# Substitutions at the interface of a minibinder

The starting design is a 64-residue minibinder with three helices, modelled against a probable molybdenum cofactor guanylyltransferase from Cytophagales. All structures and binding outcomes here are computed predictions, and none has been measured.

Target: MSSIYGLVLAGGKSSRMGQDKGLIDFNGKPQREYIAGLLKKFCDEVYISCKKNSAIPVDLNPLEDRFELEGPMNGILSAFAMNDSVAWITVPVDMPYVDEATIEYLIAHRDITKDAVCFYDSDGENPEPLLAVWESKASPHLLEYYKNGGISCRNFLKQNDILLLKSPDERIHKNINTPEDLRAFQNRNDRK

Starting design: MALEDMTLEQLIERTKEKVKELAERRGLGNKAPSLEDVKDYMKDYGLETEEDQKEGLIRRIRSN

The two are predicted to dock like this:
């Protein structure tokens, strides 16, 4: 049975946020550290996806982009370039409602005969691409997709043999993309 | 024409050309991404407004 590693998709800066989303405190600490902590409960190793020369502390296990591709698919390709004998569970930093139960649910529904397992997106039709378990067999398929001009995780998943799950918590699809979104999330937390 | 003056449709086509050029230069093939690939790419990046989409594609075309 293949091991499972965790990959925090830290994303680039958002022009609307004016800062690295991975450093925003949604849940009491920098989001990239919060997500890494959740993944460590289930994964043999956890890495933070980043661009080359990022100032991520070594103890957070930075995994630098290795391909010439702008976007989160580079992180996944780079994870498989480091280790293609494991499954990778990916979690983006801009989904602050993702919690331990979400990660546990995805892992519990792994199907090693599929390229990936993920939830339906909020549209109820298409995959949510960045919150997913990518099985090791997906590695050569994703590399071939990239070589043929593919650039989108979402489009890759739509074309391949995947397991789509209905999320038990619809809030996981909420992204934080603006200062207004962050303020709304923080005000929700004040009401615990 | 400066990238900032282009329409979203023009920027999509420019993005497809850029990705194809990079792949050819590296010997990784010569296929351009499809329109659907570029649209899904913008969704992957959370680019919701047309202005964000244009800015994101400009960054991709200029990619370092």
């Amino acid at each position: 049975m293949s091991s499972i590693y965790g990959l925090v998709l830290a994303g680039g800066k958002s022009s609307r946020m004016g800062q690295d989303k991975g450093l925003i405190d949604f849940n009491g600490k920098p989001q990239r550290e919060y997500i890494a902590g959740l993944l460590k409960k289930f994964c043999d190793e956890v890495y933070i996806s980043c661009k080359k020369n990022s100032a991520i502390p070594v103890d957070l296990n930075p995994l630098e982009d290795r391909f010439e591709l702008e976007g989160p698919m580079n992180g996944i390709l780079s994870a498989f370039a480091m280790n293609d004998s494991v499954a990778w569970i990916t979690v983006p930093v801009d989904m602050p409602y993702v919690d331990e139960a979400t990660i546990e649910y995805l892992i519990a529904h792994r199907d090693i005969t599929k390229d990936a397992v993920c939830f339906y997106d909020s549209d109820g039709e298409n995959p949510e691409p960045l919150l997913a378990v990518w099985e090791s067999k997906a590695s050569p398929h994703l590399l071939e997709y990239y070589k043929n001009g593919g650039i989108s995780c979402r489009n890759f998943l739509k074309q391949n043999d995947i397991l789509l799950l209905k999320s038990p918590d619809e809030r996981i699809h909420k992204n934080i993309n603006t200062p207004e979104d962050l303020r709304a999330f923080q005000n929700r937390n004040d009401r615990k | 024409m400066a990238l900032e003056d282009m329409t979203l449709e023009q920027l999509i086509e420019r993005t497809k050309e850029k990705v194809k050029e990079l792949a050819e230069r590296r010997g990784l093939g010569n296929k351009a991404p499809s329109l659907e690939d570029v649209k899904d790419y913008m969704k992957d990046y959370g680019l919701e407004t047309e202005e964000d989409q244009k800015e994101g594609l400009i960054r991709r075309i200029r990619s370092n």

The binder's second helix lies along target residues Ile151 to Lys158 and reaches the target loop around Glu70. Its first helix and the following loop meet target Glu68, Tyr146, Asn148 and Ile151, while its third helix touches target Arg16 and Glu70. Each round modifies the working design, the best so far, and only improvements are carried forward.

## Round 1: L28I

Binder Leu28, in the loop after helix 1, rests against target Tyr146. The isoleucine variant is a better predicted binder and becomes the working design. Ile28 touches the same tyrosine, so the contacts do not explain the gain.

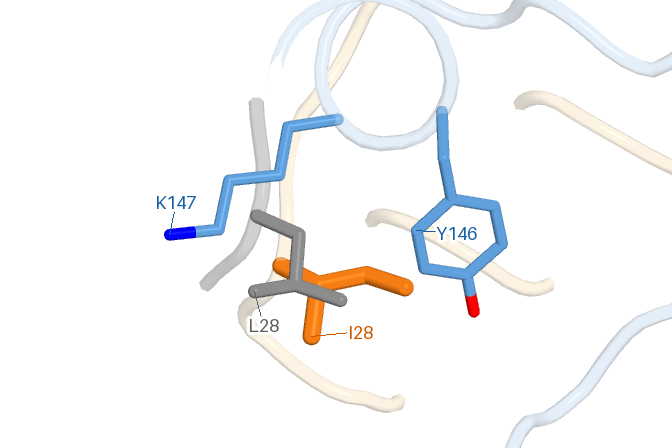
L28I beside target Tyr146 and Lys147, with the old side chain gray, the new one orange and target residues blue. Only one of the repeated predictions is pictured each time, with dashes for its possible hydrogen bonds; the text goes by what most predictions agree on, which may be fewer bonds.

## Round 2: D52E

D52E lengthens an acidic side chain in binder helix 3 that forms a salt bridge with target Arg16. Predicted binding is about the same, so Asp52 stays. Glutamate makes the same ion pair, and its extra reach apparently adds little.

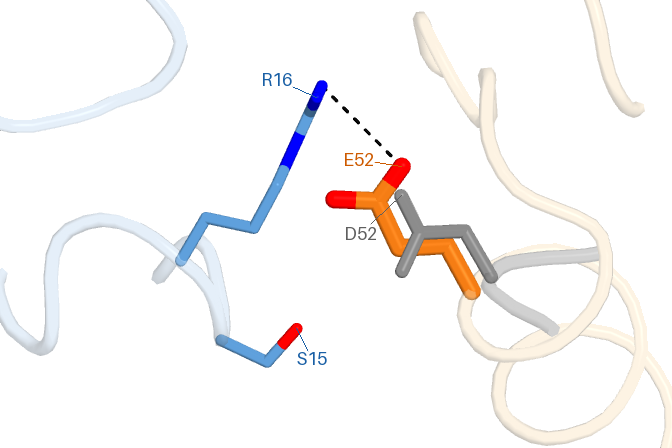
D52E near target Ser15 and Arg16.

## Round 3: R26E

R26E reverses the charge of binder Arg26, which pairs with target Glu68 from helix 1. The result is a better predicted binder, and it is kept. Glu26 lies against target Phe67, Glu68 and Tyr146, hydrogen bonding to the Glu68 backbone and to Tyr146. A carboxylate can accept hydrogen bonds from a backbone amide and a tyrosine hydroxyl, which probably outweighs the lost salt bridge.

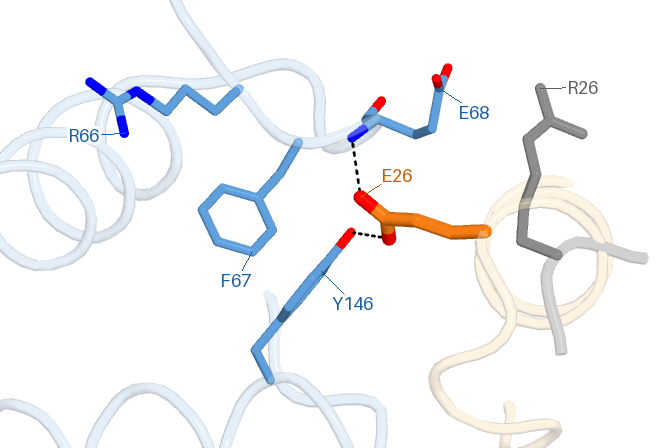
R26E with target Phe67, Glu68 and Tyr146.

## Round 4: K43R

Binder Lys43, in helix 2, lies alongside target Arg154. Arginine leaves predicted binding essentially unchanged and is not adopted. It preserves the charge and the contact, although binder Glu55 loses a hydrogen bond to target Ser15.

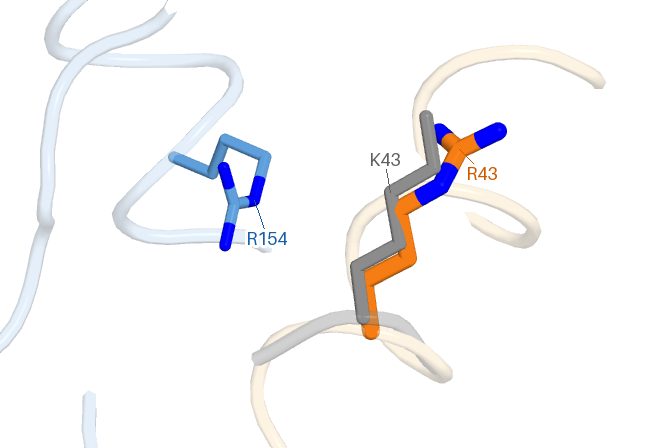
K43R beside target Arg154.

## Round 5: R25Q and K43T

Binder Arg25, in helix 1, forms a salt bridge with target Glu68, while binder Lys43 touches target Arg154. Replacing both gives a poorer predicted binder, which is set aside. Thr43 still reaches Arg154, but Gln25 has no lasting target contact. Binder Val19 also parts from target Ile151, and binder Glu55 loses its bond to target Ser15. The missing salt bridge may contribute, but the substitutions cannot be judged separately.

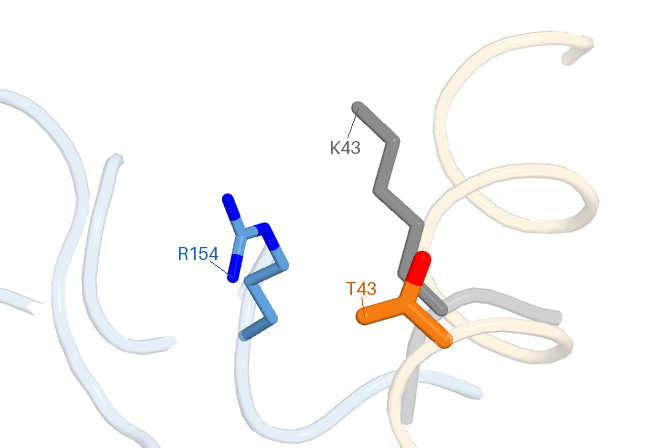
K43T beside target Arg154.

## Round 6: D44Q

Binder Asp44, in helix 2, hydrogen bonds to target Ser152 and the backbone of Cys153 and Arg154, and pairs with the Arg154 side chain. Glutamine makes a far poorer predicted binder, so Asp44 remains. The variant cannot be placed reliably on the target. A short carboxylate suits the exposed backbone amides at the start of a helix, as here, and a longer, neutral side chain probably cannot fill that role.

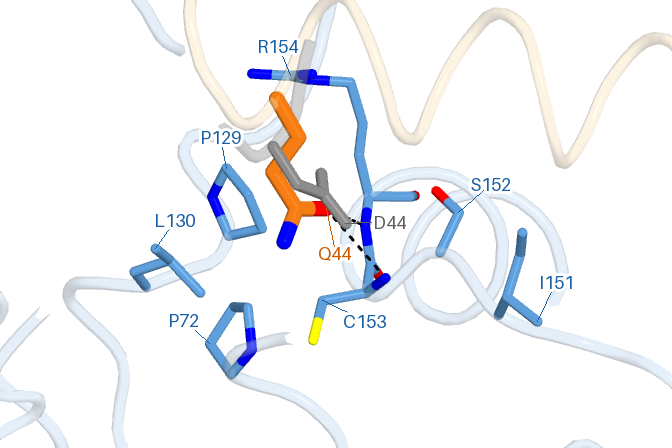
D44Q among target residues including Ser152, Cys153 and Arg154.

## Round 7: K31E and S63P

Both positions lie in binder loops, where Lys31 hydrogen bonds to target Asn148 and Ser63 touches target Glu70. The double variant is a far poorer predicted binder and is dropped. Glu31 touches Asn148 without the hydrogen bond, and Pro63 makes no persistent contact. The charge reversal, proline's restricted backbone or both could be responsible.

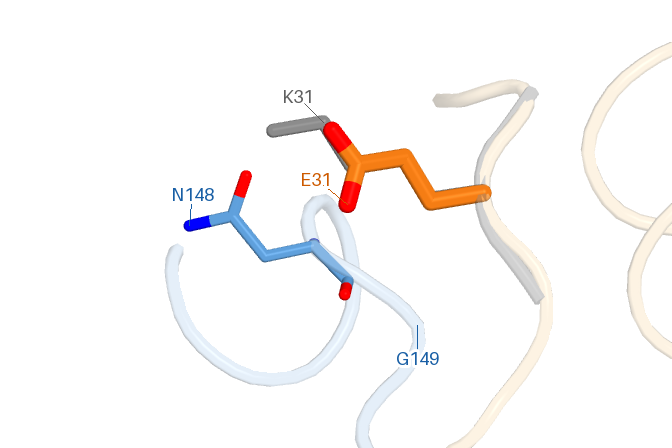
K31E near target Asn148 and Gly149.

## Round 8: A23L and D52E

Binder Ala23, in helix 1, has no stable target contact, and binder Asp52 pairs with target Arg16. Together the substitutions give a better predicted binder, and both enter the working design. Leu23 reaches target Tyr146, and Glu52 keeps the salt bridge. Binder Glu48 also pairs with Arg16, while binder Glu55 loses its bond to target Ser15. Since D52E alone changes little in round 2, leucine's nonpolar contact with the tyrosine is the likelier cause.

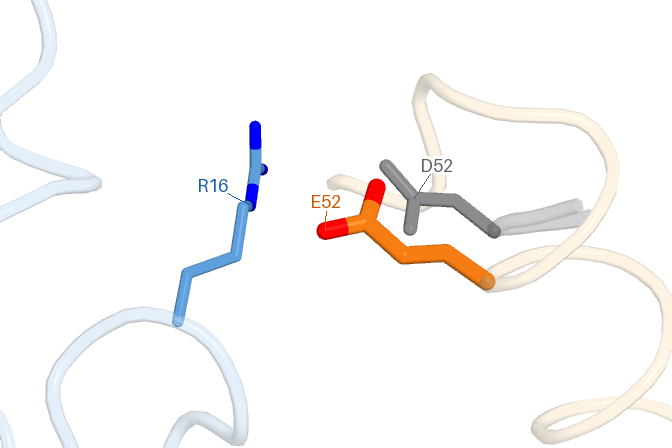
D52E beside target Arg16.

## Round 9: D37N

D37N neutralizes a residue in binder helix 2 that hydrogen bonds to target Tyr145 and Asn155. The variant is about level in predicted binding, and Asp37 stays. Asn37 keeps the Tyr145 bond, touches target Gly150 and Asn155, and bonds to the backbone of target Ile151 and Ser152. One polar network seems to replace another of similar value.

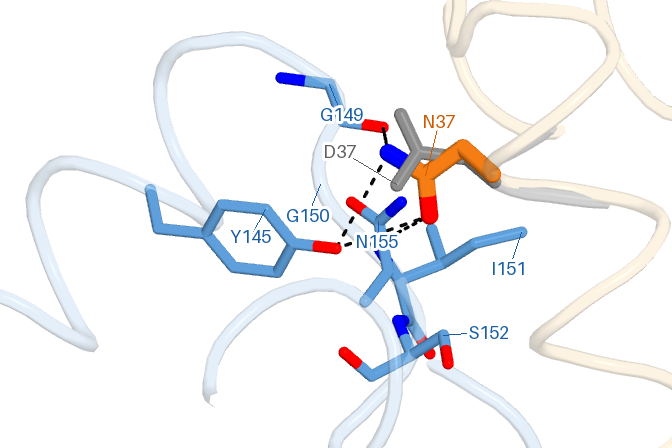
D37N with target Tyr145, Ile151, Ser152 and Asn155.

## Round 10: V19G and E55K

Binder Val19, in helix 1, sits against target Ile151, whereas binder Glu55, in helix 3, now has no regular target partner. This pair yields a far poorer predicted binder and is discarded. No dependable binding arrangement emerges. Glycine removes a nonpolar side chain and may loosen the helix, but an effect of E55K cannot be excluded.

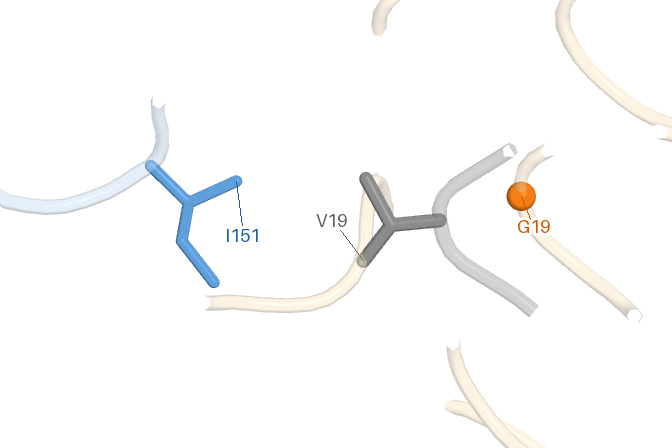
V19G near target Ile151, with the variant overlaid on the earlier design's pose.

## Round 11: I28L

Binder Ile28 now touches target Phe67, Tyr146 and Lys147, and I28L restores the starting residue. The reversion is a better predicted binder and is carried forward. Leu28 has the same partners, while binder Arg25 regains its salt bridge with target Glu68 and binder Glu26 no longer crowds that like charge. The contrast with round 1 suggests that the preferred shape depends on the neighbors, which now include binder Leu23 and Glu26.

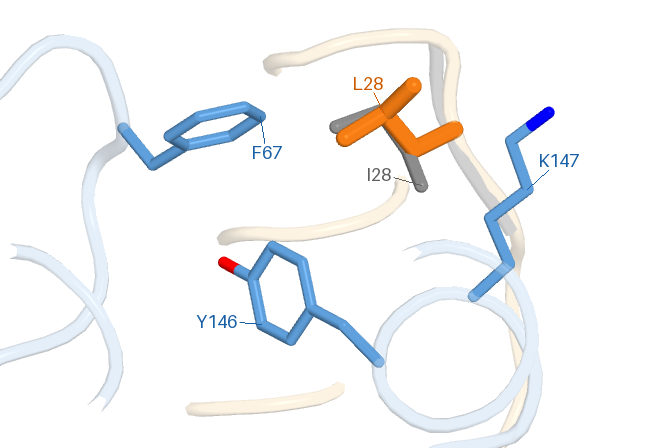
I28L with target Phe67, Tyr146 and Lys147.

## Round 12: E52K

E52K reverses the charge of binder Glu52, a salt bridge partner of target Arg16. Predicted binding hardly moves, and Glu52 is retained. Lys52 puts a positive charge near the arginine without evident cost, suggesting that this ion pair contributes little.

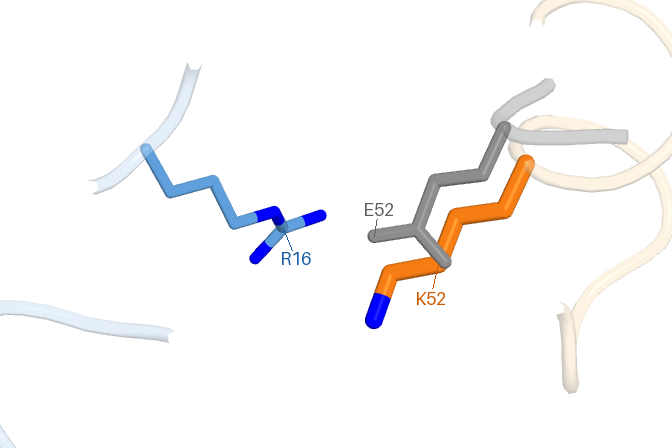
E52K beside target Arg16.

## Round 13: E26R

Binder Glu26 touches target Phe67 and hydrogen bonds to target Tyr146 and the Glu68 backbone. Restoring arginine produces a poorer predicted binder, so glutamate stays. Arg26 touches Glu68 and bonds to the Tyr146 backbone, but the binder shifts. Its Leu22 contact and Arg25 salt bridge with Glu68 disappear, and its Leu23 trades Tyr146 for target Gly149. As in round 3, glutamate appears to seat helix 1 more favorably.

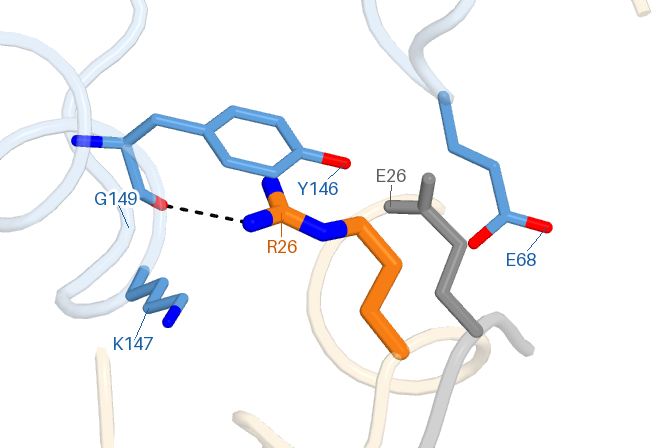
E26R near target Glu68, Tyr146 and Gly149, with the old binder overlaid on the new pose.

## Round 14: E52D

E52D shortens the binder side chain paired with target Arg16. The variant is a comparable predicted binder, and the working design stands. Asp52 keeps the salt bridge. Undoing D52E without penalty supports A23L as the source of the gain in round 8.

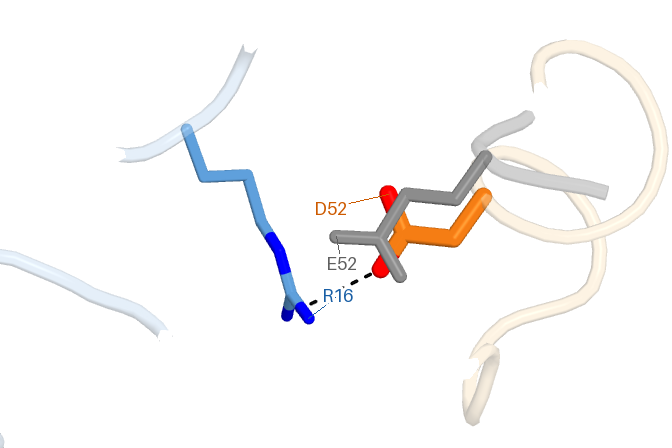
E52D beside target Arg16.

## Round 15: R25V

R25V replaces the arginine in binder helix 1 that pairs with target Glu68. This is a far poorer predicted binder, and it is not kept. Its position on the target is uncertain. Valine cannot form the salt bridge, and its beta-branched shape is unfavorable in helices, so both effects may matter.

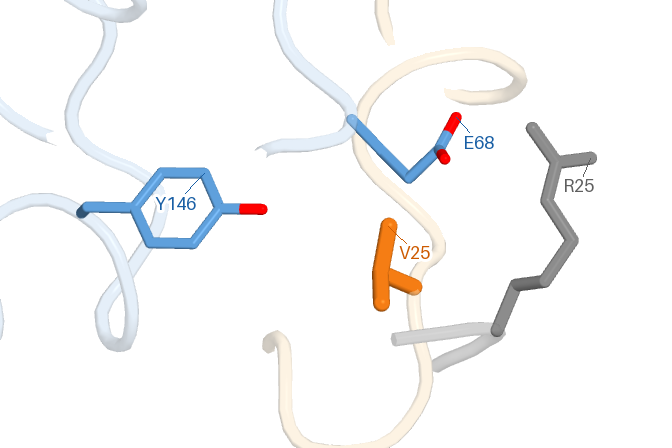
R25V near target Glu68 and Tyr146.

## Round 16: L28D

Binder Leu28 lies against target Phe67, Tyr146 and Lys147. With aspartate there, the design is a far poorer predicted binder, and leucine remains. Asp28 only grazes Tyr146 and Lys147. Binder Leu22 loses target Glu68, and binder Glu26 loses both Phe67 and its bond to the Glu68 backbone. A short, charged group probably cannot cover this largely aromatic patch as leucine or isoleucine does.

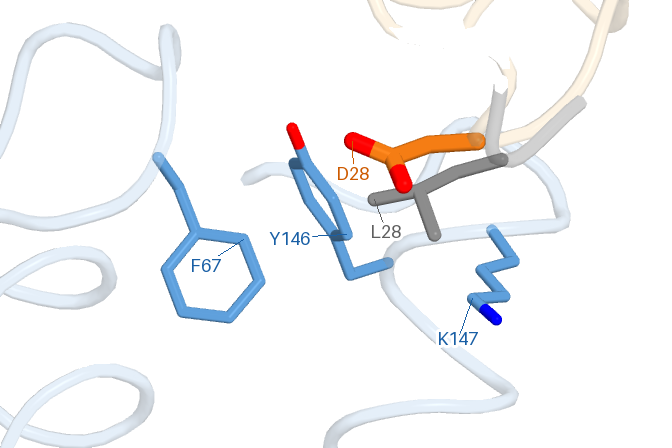
L28D with target Phe67, Tyr146 and Lys147.

## Round 17: R60M

Binder Arg60, in helix 3, touches target Glu70 without forming a salt bridge. Methionine gives a better predicted binder and joins the working design. Met60 contacts target Leu69 as well as Glu70, so a flexible nonpolar chain may fit this surface better. Elsewhere, binder Asn64 bonds to the target Glu68 backbone and binder Leu23 reaches target Lys147. Binder Asp44 gains contact with target Cys153 but loses its salt bridge to Arg154.

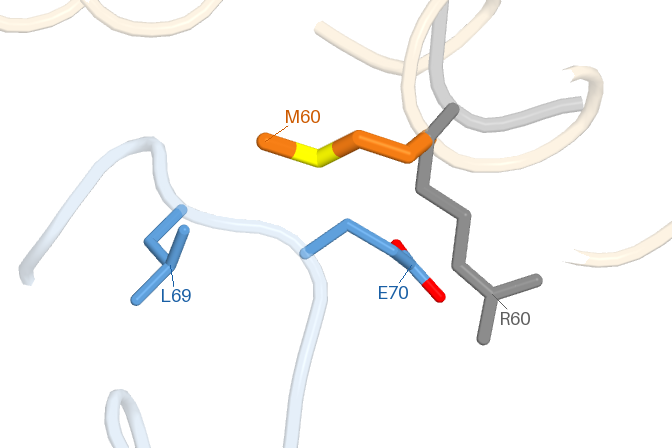
R60M beside target Leu69 and Glu70.

## Round 18: V19I and S63R

Binder Val19 touches target Ile151, and binder Ser63 touches target Glu70. Enlarging both makes a poorer predicted binder, and neither substitution is kept. Ile19 still meets Ile151. Arg63 lies along target Glu68 to Glu70, pairing with Glu70 and bonding to the Glu68 backbone, while binder Asn64 loses its hold on Glu68. That exchange or the extra bulk at position 19 could explain the decline.

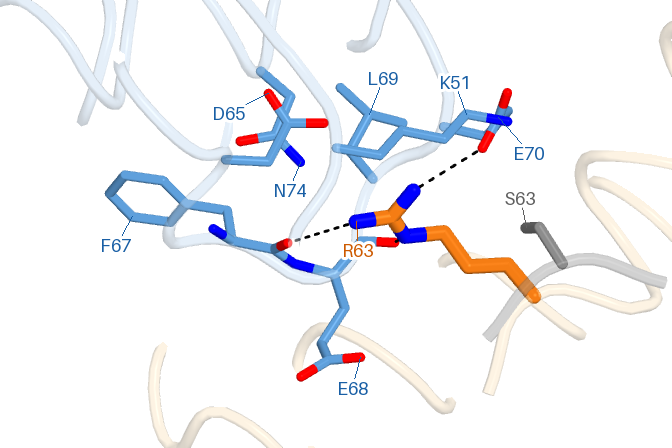
S63R among target residues including Glu68, Leu69 and Glu70.

## The final design and what the predictions favor

The best design is the one from round 17. It carries A23L, R26E, D52E and R60M, has a confidently modelled interface, and is a far better predicted binder than the start.

Final design: MALEDMTLEQLIERTKEKVKELLEREGLGNKAPSLEDVKDYMKDYGLETEEEQKEGLIRMIRSN

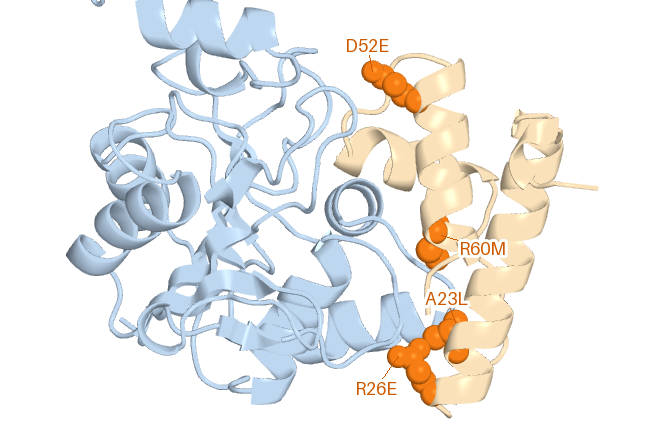
The final complex, with the target pale blue, the binder pale orange and side chains that differ from the start as orange spheres.

The predictions favor aspartate at binder position 44, where it meets target Ser152 and the backbone of Cys153 and Arg154. Around target Phe67, Glu68 and Tyr146, they favor a binder with leucine at 23, arginine at 25, a hydrogen-bonding glutamate at 26 and a bulky aliphatic residue at 28, preferably leucine in the final setting. Methionine at binder position 60 suits target Leu69 and Glu70.

Other binder positions are more tolerant: 37 accepts aspartate or asparagine, 43 accepts lysine or arginine, and 52 accepts either charge.

The predictions argue against glutamine at binder position 44, valine at 25, arginine at 26 and aspartate at 28. They also disfavor R25Q with K43T, K31E with S63P, V19G with E55K, and V19I with S63R, although these are judged only as pairs.